Designing a minibinder against a Bradyrhizobium GIY-YIG protein

The target is a GIY-YIG nuclease family protein from Bradyrhizobium, and the sequence shown may be just one domain of it. The site centers on a helix with exposed hydrophobic side chains, bordered by positively charged residues.

Target sequence: MAELTEQELHFLYTQRIDESAIMDCSWMRSHGYKWHMEREGYLWCIAPKSCYAGHRLRSRAGHCIQCDTARIAFVKRHHDTAYIYIAGSPQSKVVKIGNAIWPERRVTALNTRDYGGITDWVMLYHAKFEEAGKIEFAAHGRLFVYRRGVKEIFRCNYETAHNALMEATQGYLGEDEWERKWAATSYSFEDNA

The starting binder, 63 residues long: MKSKAYRRIERMLEEAEGIDKDSPDLAKLNEVKLAAYAAWDNGEITAEEGEELMKGIFEARFG

Backbone model:
């Protein structure tokens, strides 16, 4: 899997795109990788070929988002409805709150890519909301004291993360809600601020 | 009274908001967030101060 460069990570950081939302398409043919992005539920990728300025990060429409950052705002505005999910690692005693078009596929990708150095991510909750990015941001803020490093990984149990998310969803109607059976008891480890 | 780190980060937030608060600098807002995280990790702000900074960032971005 191709690694994101420090410049690319900094760019994503300034544009508020988490690296878990980037699909590695660098090994793919220049034709057809967009179809794979749609199947896997990704809006952003490392493309097979660089743009004229040498950049690799593209939107699903194929535009270089480093050359034209207005494209990022456009994409975010037109994809503001998504699943918000909670994934947990029982071994590391952490949770992640993220958003995705296909949350189950996203959690599989987290494990494949060792997101946060963790390979035992388990999907615990997801539901579909309008303004998913806004809700996610609010939930992350409520978990401020539990944040581990620069990634959106929190040292708290499932119940704490779920409660923060429910508070952040006040005023929104969730659809297609799903919760893993026994999530609260199975992920009941102590919070660690 | 607020800590020194809190006051510094609050000033960063004011700069990110701009004068009329209609067009906040999103990259600067993210820098404010990370500064708050670093201050928390280093014991420079309280949990309450950190939560207040996060609320301010949220309001600047989405309010």
């Amino acid at each position: 899997m191709a690694e994101l460069t420090e410049q690319e990570l900094h760019f994503l950081y300034t544009q508020r795109i988490d690296e878990s939302a980037i699909m590695d398409c660098s090994w793919m043919r220049s034709h057809g990788y967009k179809w794979h992005m749609e199947r896997e539920g990704y809006l952003w990728c490392i493309a097979p070929k660089s743009c004229y300025a040498g950049h690799r990060l593209r939107s699903r429409a194929g535009h270089c988002i480093q050359c034209d950052t207005a494209r990022i705002a456009f994409v975010k505005r037109h994809h503001d409805t998504a699943y918000i999910y909670i994934a947990g690692s029982p071994q590391s005693k952490v949770v992640k709150i993220g958003n995705a078009i296909w949350p189950e596929r996203r959690v599989t990708a987290l494990n494949t890519r060792d997101y946060g150095g963790i390979t035992d991510w388990v999907m615990l909750y997801h539901a579909k909301f309008e303004e998913a990015g806004k809700i996610e941001f609010a939930a992350h803020g409520r978990l401020f004291v539990y944040r581990r490093g620069v990634k959106e990984i929190f040292r708290c149990n499932y119940e704490t993360a779920h409660n923060a998310l429910m508070e952040a969803t006040q005023g929104y109607l969730g659809e297609d809600e799903w919760e893993r059976k026994w999530a609260a008891t199975s992920y009941s480890f102590e919070d660690n601020a | 009274m607020k800590s020194k780190a809190y006051r510094r980060i609050e000033r960063m937030l004011e700069e990110a908001e701009g004068i009329d608060k209609d067009s906040p600098d999103l990259a600067k807002l993210n820098e404010v967030k990370l500064a708050a995280y670093a201050a928390w990790d280093n014991g420079e702000i309280t949990a309450e101060e950190g939560e207040e900074l996060m609320k301010g960032i949220f309001e600047a971005r989405f309010g």

The binder's second and third helices lie against the target's helical stretch from Lys134 to Val145, which displays Phe137 and Phe144. The second helix also reaches the target's Tyr13, Thr14 and Arg16. All structures and outcomes here are computer predictions of binding, not measurements. Each mutant carries one binder mutation and is compared with the parent, the best design so far.

Q: What does glutamate in place of Phe62, in the binder's third helix, do?

A: The mutant is predicted to bind more weakly. Phe62 rests against the target's Lys134 and Phe137. Glutamate keeps the Lys134 contact and forms a salt bridge with the target's Arg16, but leaves Phe137. The binder gains a few contacts elsewhere, while its Asn30 loses a hydrogen bond and its Lys33 a salt bridge. An exposed charge pair is probably poor compensation for aromatic packing. The parent stays.

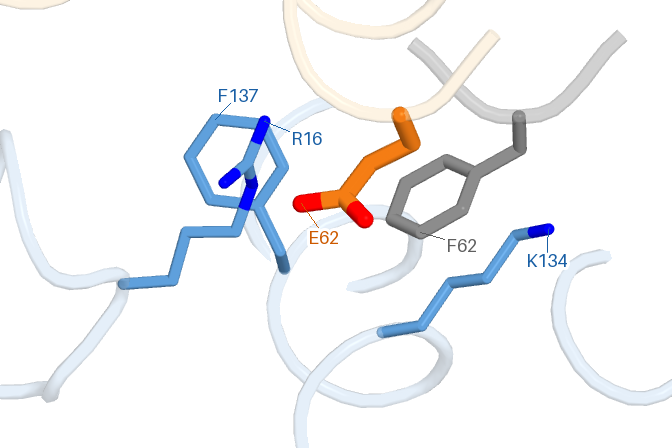
Glutamate (new side chain, orange) in place of Phe62 (old side chain, gray), with the target's Arg16, Lys134 and Phe137 in blue. Throughout, dashed lines are the polar contacts of just the one model drawn; a bond that most other predictions lack is treated as absent in the text.

Q: How does valine in place of Ala47, also in the third helix, fare?

A: Predicted binding is essentially unchanged. Alanine only grazes the target's Val145, and the larger valine packs against it. However, the binder's Ala36 and Tyr37 lose contact with the target's Phe144, and its Lys33 loses the salt bridge to the target's Glu152. The gain and losses may cancel, and alanine is kept.

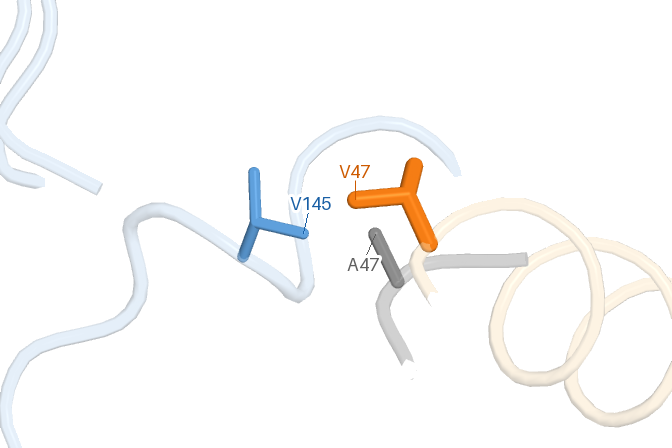
Valine in place of Ala47, with the target's Val145.

Q: What about lysine in place of Tyr37, in the second helix?

A: The calculation strongly disfavors it. Tyr37 lies against the target's Phe144 and Arg147, and with lysine the model cannot place the binder reliably. A flat ring can pack on both a phenylalanine and an arginine, whereas lysine removes that surface and probably brings positive charge close to Arg147. Tyrosine stays.

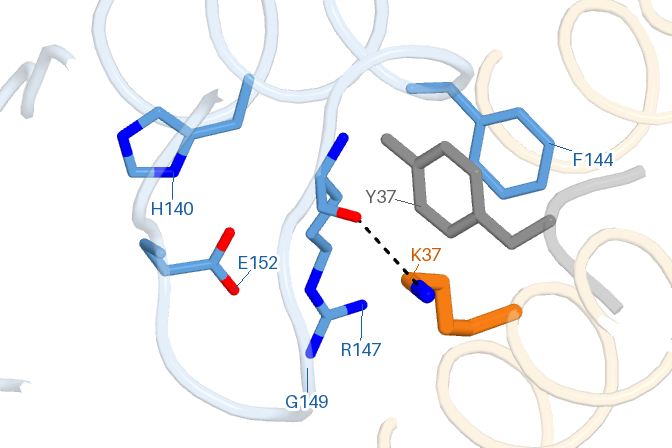
Lysine in place of Tyr37, with the target's His140, Phe144, Arg147, Gly149 and Glu152.

Q: What follows from methionine in place of Glu51, in the third helix?

A: This mutant is predicted to bind more tightly and becomes the parent. Glutamate makes only glancing contact with the target's Phe144 and Val145, while methionine settles against the target's Arg142. Arginine has a hydrocarbon stem as well as a charged tip, and a flexible nonpolar side chain can lie along it. Removing a charge from the edge of a hydrophobic patch may also help.

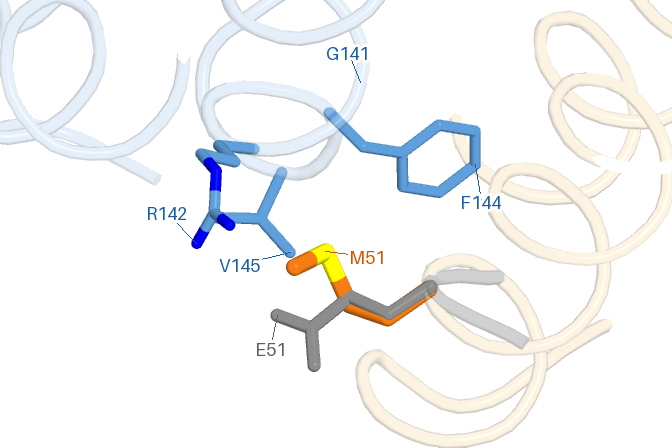
Methionine in place of Glu51, with the target's Gly141, Arg142, Phe144 and Val145.

Q: How does phenylalanine in place of Tyr37 compare?

A: The modelled interaction gets weaker. Phenylalanine touches the same target residues, Phe144 and Arg147, and lacks only the hydroxyl. Elsewhere, the binder's Asn30 loses its hydrogen bond to the backbone of the target's Tyr13. The local contacts do not show why the hydroxyl matters, but tyrosine is retained.

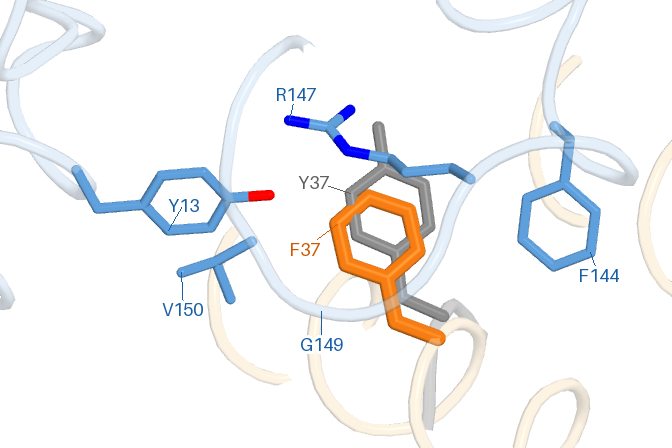
Phenylalanine in place of Tyr37, with the target's Tyr13, Phe144, Arg147, Gly149 and Val150.

Q: What happens with arginine in place of Asp41, in the second helix?

A: Predicted binding is far weaker. In the parent, Asp41 sits against the target's Arg148 and hydrogen-bonds to the backbone of its Gly149. With arginine, no dependable binding arrangement emerges. This target loop already carries Arg147 and Arg148, so a long, positive side chain is likely to be repelled. The mutation is dropped.

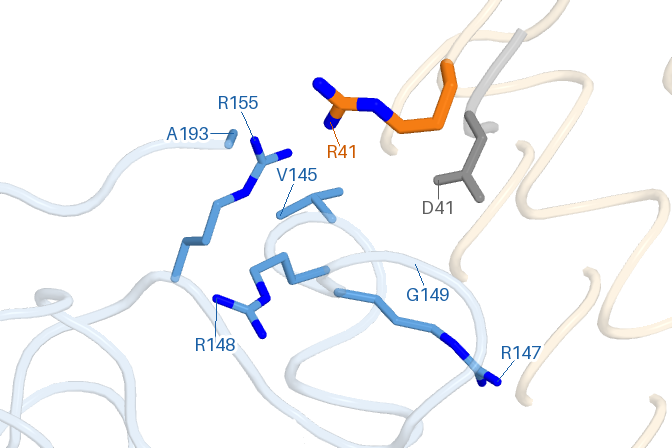
Arginine in place of Asp41, with the target's Val145, Arg147, Arg148, Gly149, Arg155 and Ala193.

Q: What is the effect of lysine in place of Arg61, in the third helix?

A: It is inferior by the score. Arg61 presses against the target's Arg16, putting like charges together. Lysine lies against the target's Phe137 instead, and the binder's Tyr37 and Met54 gain contacts. These changes look helpful, so the contacts do not explain the result. Arginine stays in the parent.

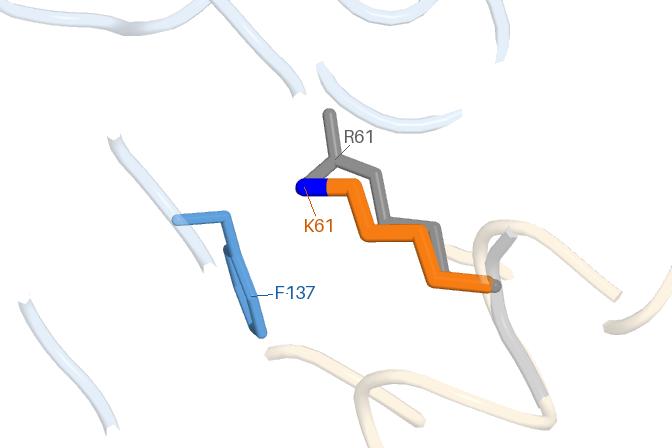
Lysine in place of Arg61, with the target's Phe137 and the old binder overlaid on the new pose.

Q: And histidine in place of Tyr37?

A: The mutant is far inferior by the score. Tyrosine's packing on the target's Phe144 and Arg147 gives way to an uncertain placement of the whole binder. Histidine is aromatic, but smaller and more polar. Together with the lysine and phenylalanine mutants, this suggests that the position needs a broad, largely nonpolar ring. Tyr37 is kept.

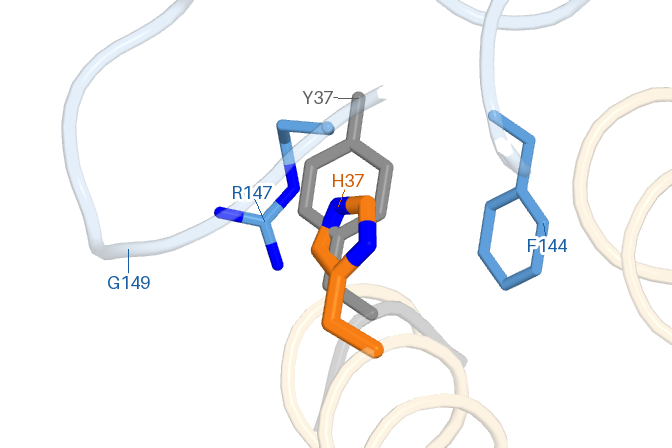
Histidine in place of Tyr37, with the target's Phe144, Arg147 and Gly149.

Q: What comes of glutamate in place of Leu34, in the second helix?

A: The modelled interaction gets much weaker. Leucine packs against the target's Tyr13, whereas glutamate forms a salt bridge with the target's Arg147. The binder shifts, and its Asn30 loses contact with the target's Arg16. As at position 62, a new salt bridge apparently fails to make up for lost nonpolar packing. The parent is unchanged.

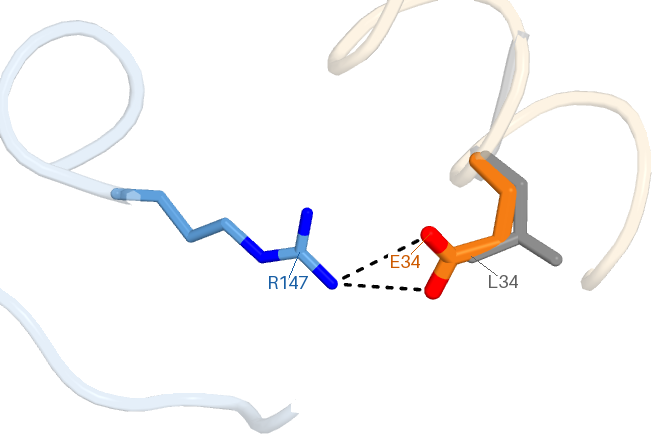
Glutamate in place of Leu34, with the target's Arg147 and the old binder overlaid on the new pose.

Q: How does tyrosine in place of Leu34 fare?

A: The calculation disfavors it. Tyrosine keeps the contact with the target's Tyr13 and also reaches its Val150, but the binder's Arg61 comes away from the target's Arg16. The contacts offer no clear cause, though a compact nonpolar side chain may fit this spot better than a bulky or charged one. Leucine remains.

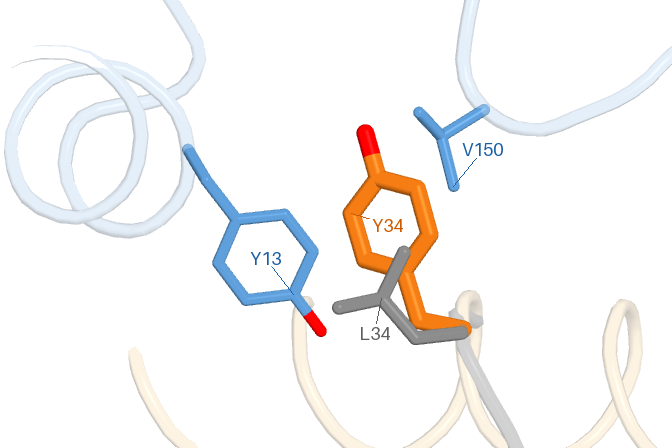
Tyrosine in place of Leu34, with the target's Tyr13 and Val150.

Q: What does asparagine in place of Phe62 do?

A: The mutant is predicted to bind far more weakly. Without the ring that covers the target's Lys134 and Phe137, the model finds no trustworthy way to dock the binder. Both polar replacements here are disfavored, which points to a need for hydrophobic bulk. Phe62 is retained.

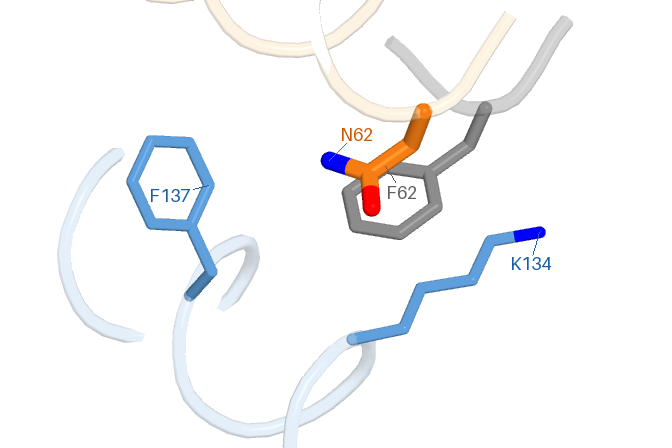
Asparagine in place of Phe62, with the target's Lys134 and Phe137.

Q: What about glutamate in place of Asp41?

A: Predicted binding is weaker. Glutamate preserves the charge, the contact with the target's Arg148 and the hydrogen bond to its Gly149 backbone. Yet the binder's Ile45 leaves the target's Phe144, and its Arg61 leaves the target's Arg16. The extra carbon may nudge the binder out of position, suggesting that length matters as well as charge. Aspartate stays.

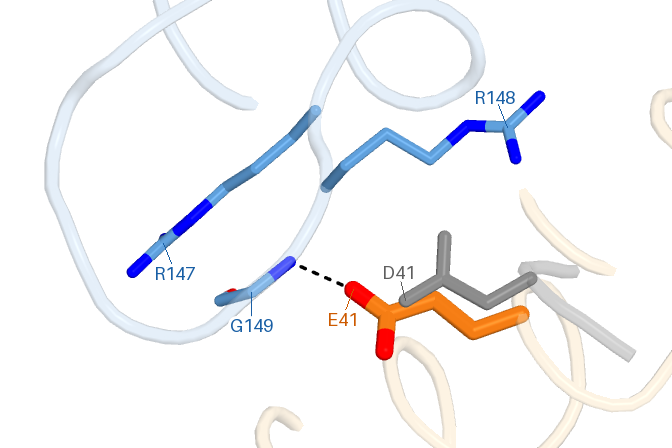
Glutamate in place of Asp41, with the target's Arg147, Arg148 and Gly149.

Q: What happens with tyrosine in place of Arg61?

A: The calculation strongly favors this mutant, and it becomes the parent. Where arginine crowds the target's Arg16, tyrosine packs against the target's Phe74 and Phe137. The binder shifts: its Asn30 gives up contacts with the target's Tyr13 and Arg16, while its loop residue Asp22 meets the target's Cys51 and forms a salt bridge with the target's Arg58. Lysine also moves away from Arg16 without any benefit, so escaping that repulsion is probably not the whole story. The gain more likely comes from a ring that joins two target phenylalanines, together with the new pose.

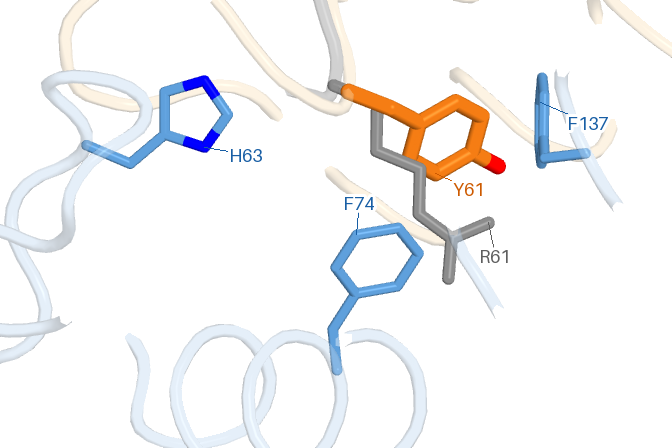
Tyrosine in place of Arg61, with the target's His63, Phe74 and Phe137 and the old binder overlaid on the new pose.

Q: What is the effect of tyrosine in place of Trp40, in the second helix?

A: The modelled interaction gets weaker. Tryptophan spans the target's Phe144, Val145 and Arg148 and hydrogen-bonds to the Val145 backbone. Tyrosine keeps only the packing on Phe144 and Val145. The binder's Asp41 also loses its hold on the target's loop, and its Lys33 leaves the target's Phe137, although salt bridges appear elsewhere. Tryptophan's larger ring and its NH group seem to secure this end of the interface, and Trp40 is kept.

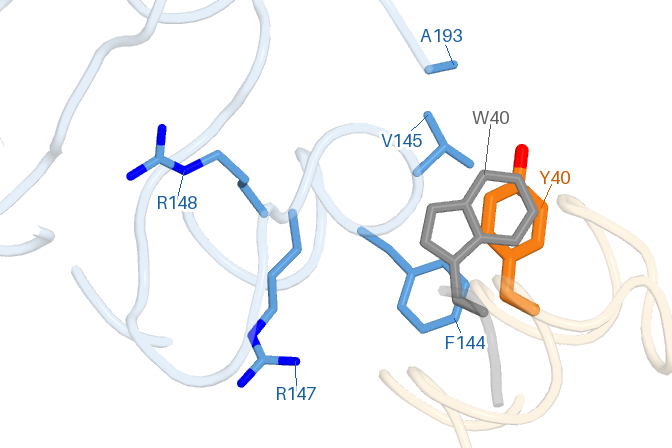
Tyrosine in place of Trp40, with the target's Phe144, Val145, Arg147, Arg148 and Ala193.

Q: How does arginine in place of Leu26, in the second helix, compare?

A: It is far inferior by the score. In the parent, Leu26 nestles against the target's Ala70, Arg71 and Phe74. Arginine merely brushes the target's Thr14, as the binder slides back toward the target's Tyr13 and its Asp22 loses the target's Cys51 and Arg58. A positive charge is probably unwelcome in a nonpolar niche beside Arg71. Leucine stays.

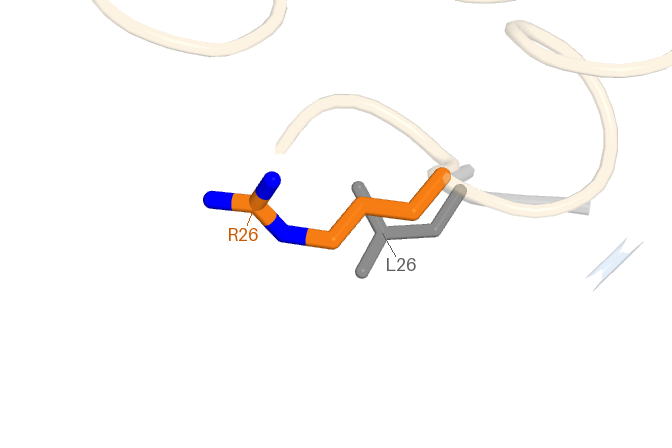
Arginine in place of Leu26, with the old binder overlaid on the new pose and no target residue near enough to draw.

Q: What follows from tryptophan in place of Tyr61?

A: Predicted binding is much weaker. Tryptophan keeps the target's Phe137 but trades its Phe74 for its Arg16. The binder moves, and its Asp22 again loses the target's Cys51 and Arg58. Aromatic character alone is evidently not enough, and the double ring may be too wide for the space tyrosine fills. Tyr61 remains.

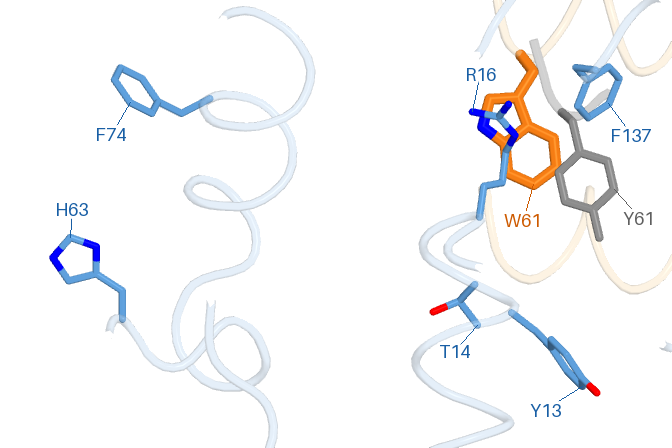
Tryptophan in place of Tyr61, with the target's Tyr13, Thr14, Arg16, His63, Phe74 and Phe137.

Q: What does glycine in place of Ser23, in the loop before the second helix, do?

A: The mutant is predicted to bind much more weakly. The backbone of Ser23 hydrogen-bonds to the target's Arg71, while glycine makes no lasting contact. The binder shifts toward the target's Tyr13 and Arg16, and its Asp22 loses the target's Cys51 and Arg58. Glycine has the same backbone groups, so its greater flexibility is a likely cause. Serine is kept.

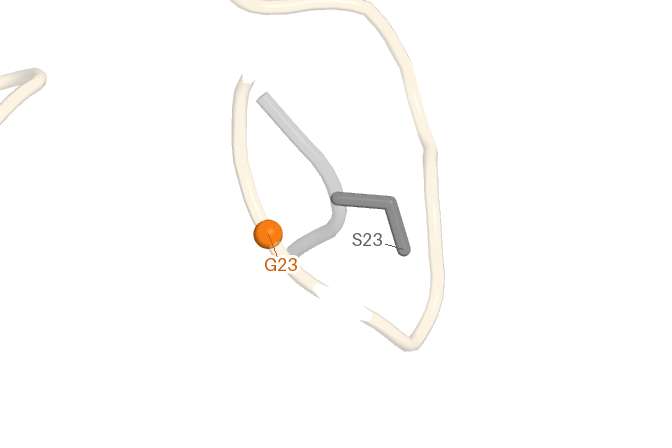
Glycine in place of Ser23, with the old binder overlaid on the new pose and no target residue near enough to draw.

The best design overall carries methionine in place of Glu51 and tyrosine in place of Arg61. It is predicted to bind far more tightly than the starting binder, and its interface is modelled with confidence.

Final sequence: MKSKAYRRIERMLEEAEGIDKDSPDLAKLNEVKLAAYAAWDNGEITAEEGMELMKGIFEAYFG

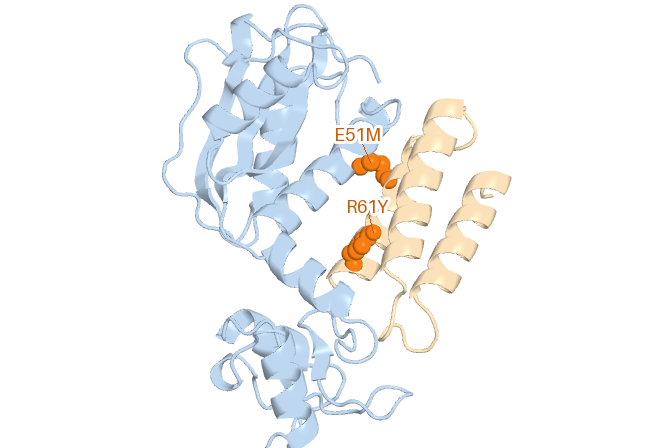
The whole final complex, with the target in pale blue, the binder in pale orange and the side chains that differ from the start as orange spheres.

The predictions favor a binder that covers two hydrophobic patches. Around the target's Phe144 and Val145, they favor tyrosine at binder position 37 and tryptophan at 40, with methionine at 51 against the target's Arg142. Around the target's Phe74 and Phe137, they favor tyrosine at binder position 61, phenylalanine at 62 and leucine at 26. The binder's Met54, Ile57 and Phe58 fill the stretch between, though their contribution is untested.

At the edges, the predictions favor a short acid at binder position 41 beside the target's Arg148, and serine over glycine at 23, in the loop that presents the binder's Asp22 to the target's Arg58. They disfavor positive side chains near the target's arginines, salt bridges bought at the cost of nonpolar packing, and even similar-looking substitutes for the rings at binder positions 37, 40 and 61.